A binder at this site had to meet two kinds of chemistry: a helical face with exposed hydrophobic side chains, and neighbouring strands and loops rich in charged groups. Covering the first releases water favorably, while burying the second is costly unless polar partners are supplied. The target was a YgjP-like metallopeptidase domain-containing protein from Blautia, possibly a single domain of it.

Target sequence: MQESDIRRFILERMDWIEEHRKTKGQNLPPWELYTGLEREAKKQECRMRLEKILPPVIQECEQKVGVHAEEWRLRDMKTRWGTCNVEKKRIWLNVWLAEYPRECLEYVVIHELVHLLERGHNRIFYGYMDVFYPQWKSVKTRLNSGAQP

Starting 92-residue minibinder: QNESTGTTSSGVRITRRRRDGNDYFFFRNASTGRRLGALAITEDDDLYAYDPDDEDYDEDEILFQSFYDYEGMDYDELKNLLKALLDFVRSQ

Here is the predicted structure of the unmutated complex.
Amino acid sequence: MQESDIRRFILERMDWIEEHRKTKGQNLPPWELYTGLEREAKKQECRMRLEKILPPVIQECEQKVGVHAEEWRLRDMKTRWGTCNVEKKRIWLNVWLAEYPRECLEYVVIHELVHLLERGHNRIFYGYMDVFYPQWKSVKTRLNSGAQP
Amino acid sequence: QNESTGTTSSGVRITRRRRDGNDYFFFRNASTGRRLGALAITEDDDLYAYDPDDEDYDEDEILFQSFYDYEGMDYDELKNLLKALLDFVRSQ
């Protein structure tokens, strides 16, 4: 029973991929133009900047949402801006957020904190986002367009 | 049952785990044990993919991580995982 639903789901996704995929799925955000030692140096600069900026941002956002994360880490992530381990209450943020306006960082911080309340991206999750960061749609669009300061 | 494992005819070992109404599929080369990636199908019929070459790839973490907007797994790699999953489901 569950298997026939999974089969149909998979086939629909594969059809979508064939119709909408044009390239190898290469993702080239602006920071991927840095290579070698220059990239590592830029990454370390971004890490140091975020380590200074994040404590007050985190405090403000945690008060807003009414939750507390036990741990925050900065990671070089290829496919996402952040993630939340809901069991450990551990949030990882993409180190390259340092290259974006502060409101993009605030959006991602709020987004991951809301995952302590709702793990998925459903009506409940977006209901929380509407309450805690009402401008989230416009900021998300700007962040995903590759905008820089 | 919360876990099941099978191997496709093409040599891909797939482990299915269920948690909180979601299905998680972990893919490995059956001969070498090399991680090939992971997929999550949520009870809301959303699909999430996990690239084994990401720094944060960890099969135990994936069961507890928030879901994020899919953005960057190579579509050919995603298709290979989906084809392997189809073979697995057909063999059940």

The starting binder laid its second helix along the target's hydrophobic face, including Ile10, Met14 and Ile17, while its loops and first helix met the polar region. All structures and outcomes described here were computed, and none was measured. Each trial mutated the best design so far, called the current lead.

## Trial 1: D56I

The loop mutation D56I ranked about level with the starting design and was not kept. Binder Asp56 had formed a salt bridge with target Arg80 and rested against Trp92. Isoleucine gave up the charge pair but lay against target Arg75, Met77 and Trp92, so the added nonpolar contact may have offset the loss.

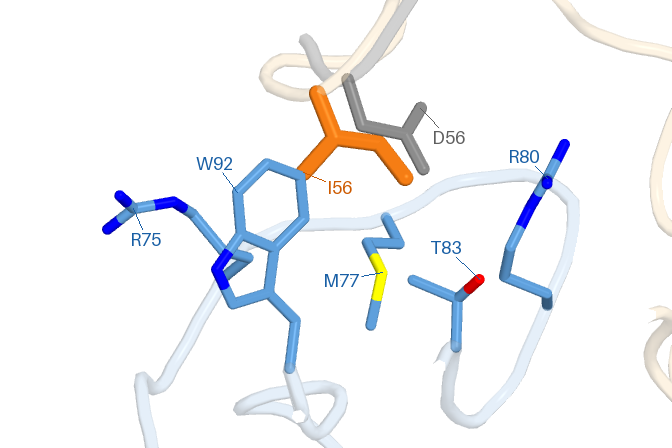
D56I near target Arg75, Met77, Arg80 and Trp92, with the old side chain gray, the new one orange and target residues blue. Only one of the repeated predictions is pictured each time, with dashes for its possible hydrogen bonds; a bond that most other predictions lack is treated as absent in the text.

## Trial 2: D20P

D20P, in a binder loop, was predicted to be damaging and was dropped. Asp20 had only grazed target Arg119, yet the variant could not be placed reliably on the target. So faint a contact explained little, though proline's restricted backbone may have distorted the loop.

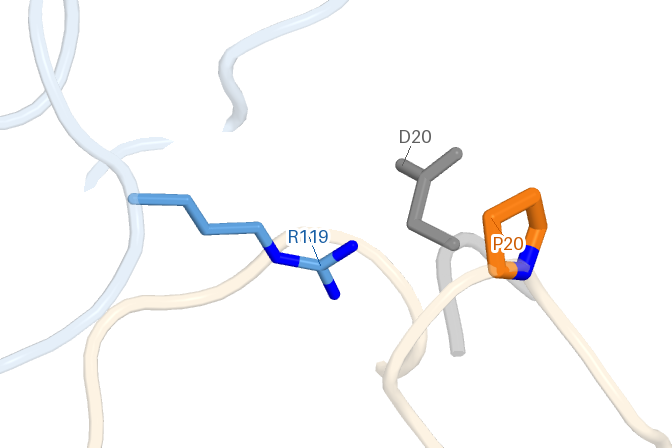
D20P beside target Arg119, with the variant laid onto the earlier design's pose.

## Trial 3: F64S, F67Y, G72Y

Together, F64S in the first helix and the loop mutations F67Y and G72Y were predicted to be tolerated, leaving the current lead unchanged. Binder Ser64 only brushed target Glu87, against which phenylalanine had packed. Tyr67 met target Arg119 and Gly120 in place of a backbone hydrogen bond to His121. Where glycine had lacked a steady partner, Tyr72 reached target Pro29, Trp31, Thr79 and Trp81. Gains and losses may have cancelled.

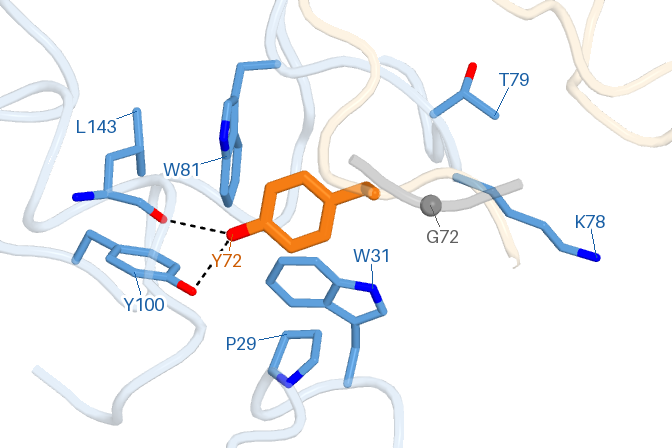
G72Y among target Pro29, Trp31, Thr79 and Trp81.

## Trial 4: L47K, F64K, V89I

The combination of L47K, F64K and V89I ranked worse and was discarded. In the binder, Leu47 on the fifth strand had covered target Phe9 and Arg13, Phe64 had met Glu87, and Val89 on the second helix had touched Glu3 and Ile6. No dependable complex emerged. Lysine beside a phenyl ring and an arginine was a plausible liability, but its effect was not isolated.

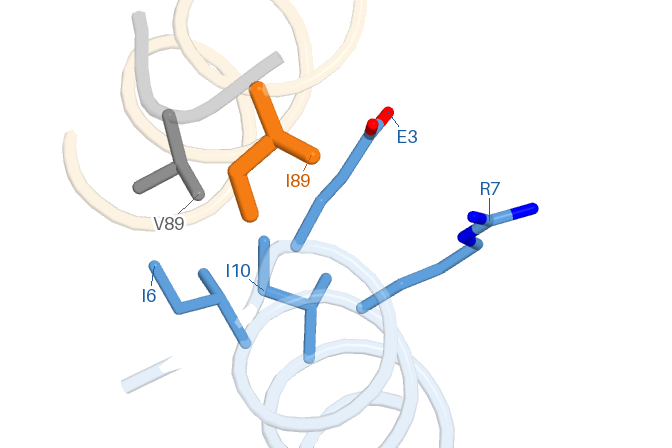
V89I near target Glu3, Ile6, Arg7 and Ile10.

## Trial 5: R19L, S66N, D74Q

With R19L, S66N and D74Q, the design was less likely to bind, by the model, and the current lead stood. Binder Arg19, on the second strand, had paired with target Glu87. In the binder's loops, Ser66 had hydrogen-bonded to the backbone of target Cys84 and nestled against His115, while Asp74 had scarcely reached Lys24. The variant's placement was uncertain, and either the missing charge pair or crowding at position 66 could have contributed.

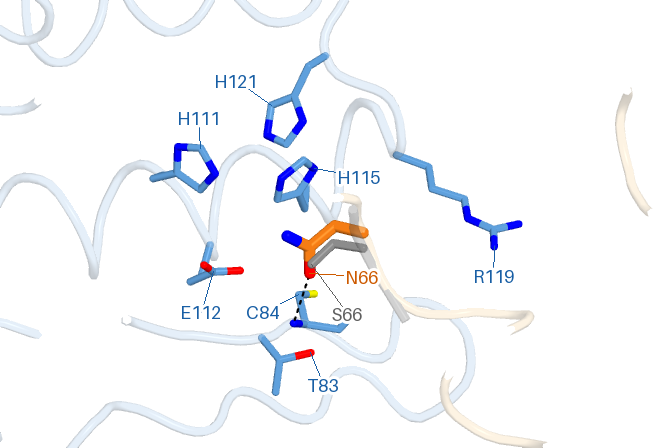
S66N near target Thr83, Cys84, His115 and His121.

## Trial 6: Y24D, D54Q, F64W

The variant carrying Y24D, D54Q and F64W was inferior by the score and was set aside. Binder Tyr24, on the third strand, had hydrogen-bonded to target Arg119, and loop residue Asp54 had engaged target Lys78 and Thr79. Both were altered as the ring facing target Glu87 grew larger. Without a trustworthy arrangement of the complex, the cause remained unresolved.

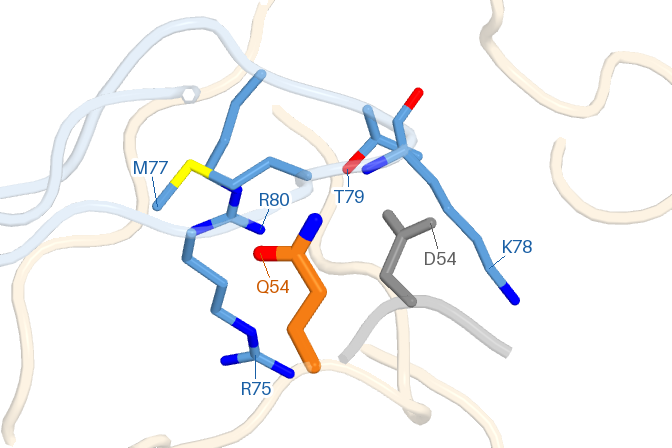
D54Q beside target Met77, Lys78, Thr79 and Arg80.

## Trial 7: F27P, D51S, E71Y

F27P, D51S and E71Y together ranked better, and this variant became the current lead. None of the original residues had held a steady target contact, nor did Pro27 on the third strand. In the binder's loops, Ser51 now touched target Lys78, and Tyr71 lay across Lys78, Thr79, Arg80 and Trp81. Binder Asp54 and Asp56 gained salt bridges to target Arg80 and Arg75, respectively, although Glu61 lost its bridge to target Lys88. A tyrosine ring can cover both aromatic groups and the carbon stems of basic residues, which may have helped, but the credit belonged to the set.

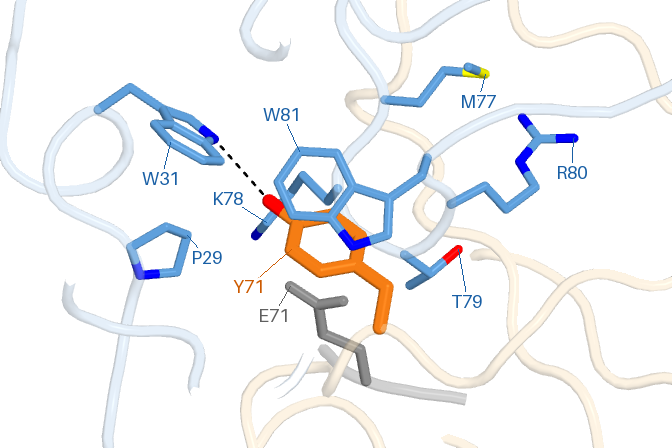
E71Y with target Trp31, Lys78, Thr79, Arg80 and Trp81.

## Trial 8: L47A, Y48R, D53S

L47A, Y48R and D53S were jointly predicted to be severely damaging and were not kept. On the binder's fifth strand, Leu47 had rested on target Phe9 and Arg13, and Tyr48 had hydrogen-bonded to His121. Loop residue Asp53 had only skimmed target Lys78. The variant found no convincing position, perhaps because two adjacent strand anchors were replaced at once.

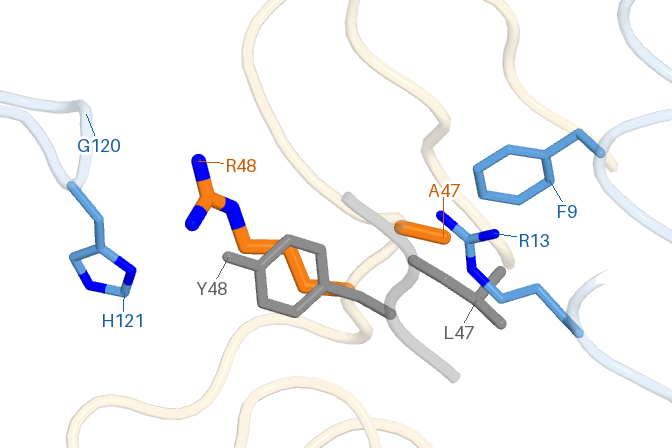
Y48R and L47A near target Phe9, Arg13, Gly120 and His121, with the variant laid onto the earlier design's pose.

## Trial 9: F64Y

F64Y alone was superior by the score and was carried forward. This residue of the binder's first helix leaned on target Glu87 both before and after, so the contacts did not explain the gain. The added hydroxyl may have suited the polar surroundings while preserving the ring's fit.

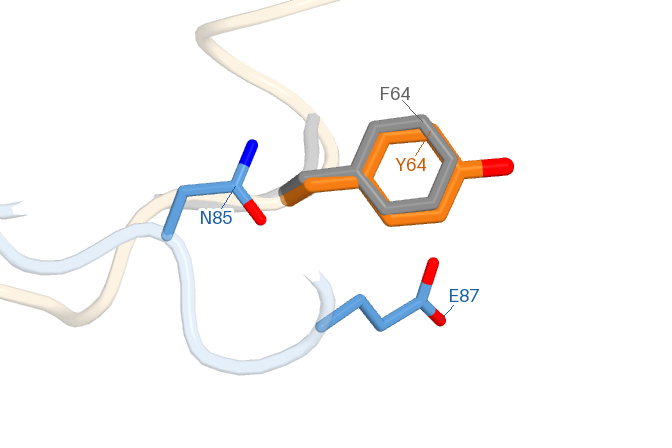
F64Y beside target Asn85 and Glu87.

## Trial 10: R19A

R19A ranked worse than the current lead and was dropped. Alanine left this binder strand position without a lasting contact, removing both the salt bridge to target Glu87 and a close approach to the positively charged target Arg119. The attraction had apparently outweighed the repulsion, a reading also consistent with the earlier combination containing R19L.

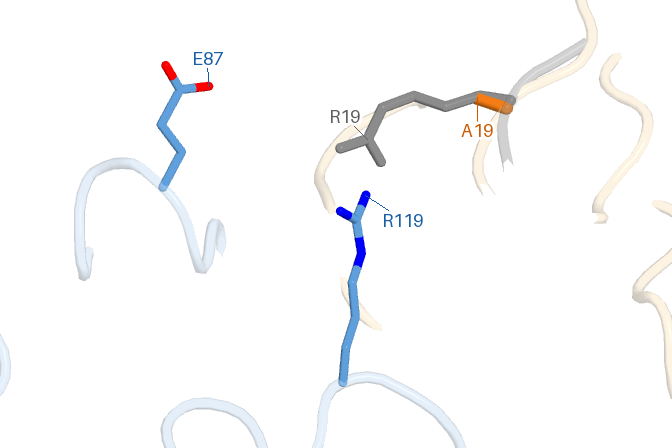
R19A with target Glu87 and Arg119.

## Trial 11: E55Y

By the model, E55Y made the design far less likely to bind, and it was rejected. Binder loop residue Glu55 had formed a salt bridge with target Arg47, lain against Arg75 and Asp76, and hydrogen-bonded to the backbone of Asp76. The variant's binding geometry was unresolved. A bulky, neutral ring probably could not replace the carboxylate in this network.

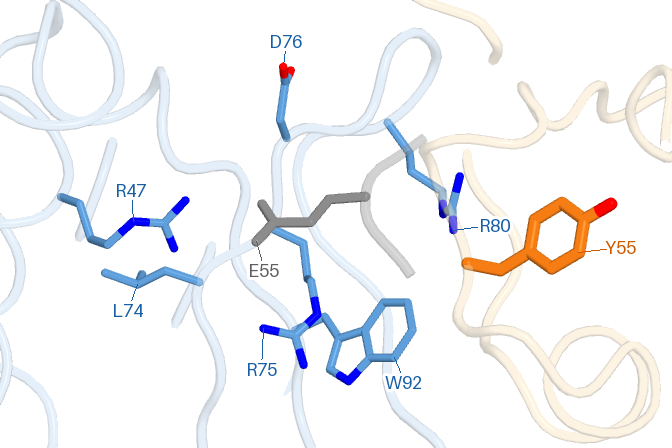
E55Y near target Arg47, Arg75 and Asp76, with the variant laid onto the earlier design's pose.

## Trial 12: Y70E

The loop mutation Y70E was inferior by the score and was not adopted. Binder Tyr70 had lightly touched target Thr79, Trp81, Asn144 and Gly146, whereas glutamate brushed only Thr79 and Asn144. Farther off, binder Tyr75 lost contact with target Trp16, and Leu78 with target Pro149. The ring may therefore have helped position other parts of the binder.

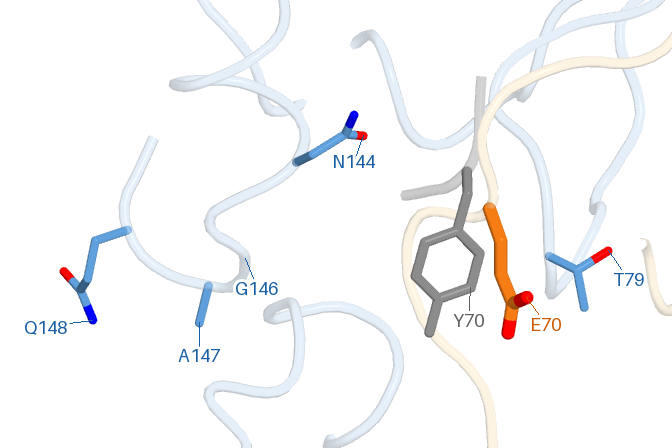
Y70E near target Thr79, Asn144 and Gly146.

## Trial 13: R16V

R16V, on the second strand, left the ranking essentially unchanged, so arginine stayed. Binder Arg16 and Asp23 had both hydrogen-bonded to the backbone of target Met1, and both bonds disappeared. Such bonds to a potentially mobile chain end were probably worth little.

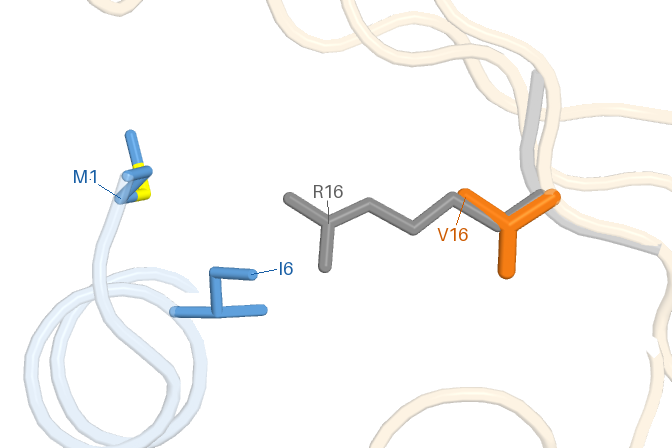
R16V near target Met1 and Ile6.

## Trial 14: L85A

L85A, in the second helix, was predicted to be advantageous and joined the current lead. Binder Leu85 had pressed against target Ile6 and Ile10, while alanine hardly reached Ile10. Elsewhere, binder Ile41 gained contact with target Ile10, Arg16 paired with target Glu3, and Tyr75 hydrogen-bonded to target His20, although contacts with target Met1 and Pro149 were lost. The smaller side chain may have let the binder settle differently against the helical face.

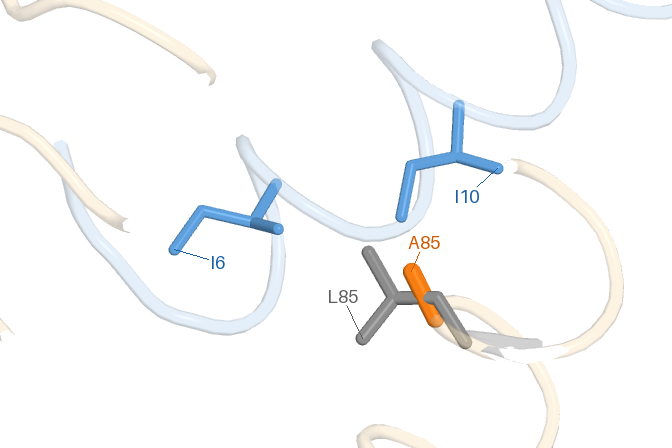
L85A opposite target Ile6 and Ile10.

## Trial 15: D46R, A49L, M73F

The design with D46R, A49L and M73F ranked better, and all three were kept. On the binder's fifth strand, position 46 still only grazed target Phe9, while Leu49 retained a backbone hydrogen bond to target Thr79 and added packing there. Loop residue Met73 had touched Thr79, but Phe73 instead met target Trp16, Ala147 and Pro149. Binder Ser66 and Tyr71 gained hydrogen bonds to target Thr83 and Thr79, respectively, as Phe67 lost those to target His115 and His121. Broader nonpolar coverage was a plausible cause, though no mutation was tested alone.

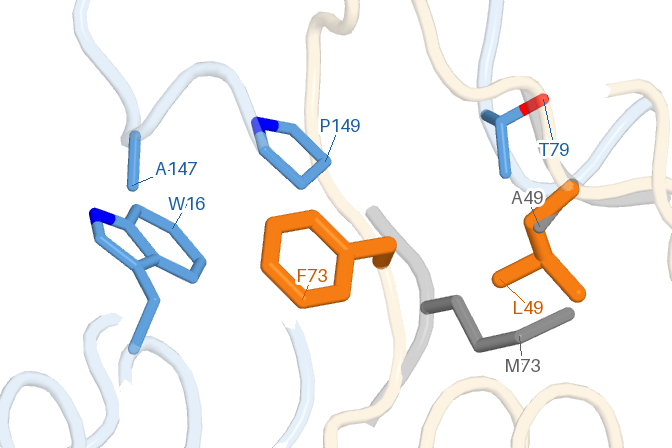
M73F and A49L with target Trp16, Thr79, Ala147 and Pro149.

## The resulting design

The best design overall ranked far better than the start, and its interface was predicted with confidence. It carried F27P, D46R, A49L, D51S, F64Y, E71Y, M73F and L85A.

Final sequence: QNESTGTTSSGVRITRRRRDGNDYFFPRNASTGRRLGALAITEDDRLYLYSPDDEDYDEDEILYQSFYDYYGFDYDELKNLLKAALDFVRSQ

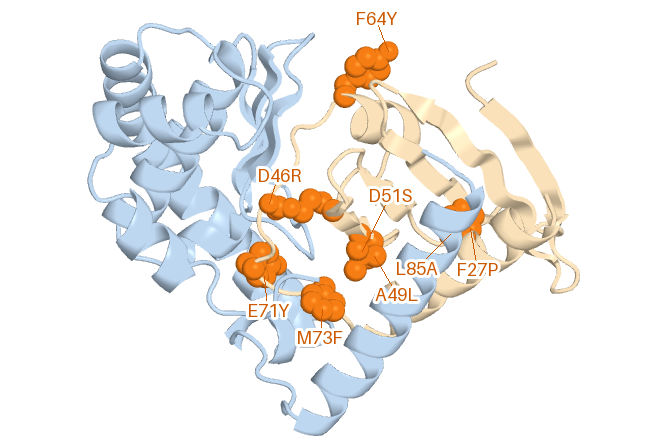
The whole final complex, with the target pale blue, the binder pale orange and side chains that differ from the start as orange spheres.

On the target's helical face, from Phe9 to Ile17, the predictions favored a hydrophobic surface, supplied by binder Ile41, Leu47, Leu78, Leu82 and Leu86, with a small alanine at 85. Around the target's loops they favored tyrosine over phenylalanine at binder position 64 and over glutamate at 70. Binder Leu49, Tyr71 and Phe73 extended the packing, but were supported only in combinations.

In the polar region, the predictions favored an acid at binder position 55 facing target Arg47 and a base at 19 facing target Glu87, whereas position 56 accepted either aspartate or isoleucine. They argued against breaking those two charge pairs or placing proline at binder position 20. Less certainly, since other mutations came along, they also argued against shrinking or charging binder Leu47 and enlarging Ser66 beside the target's backbone.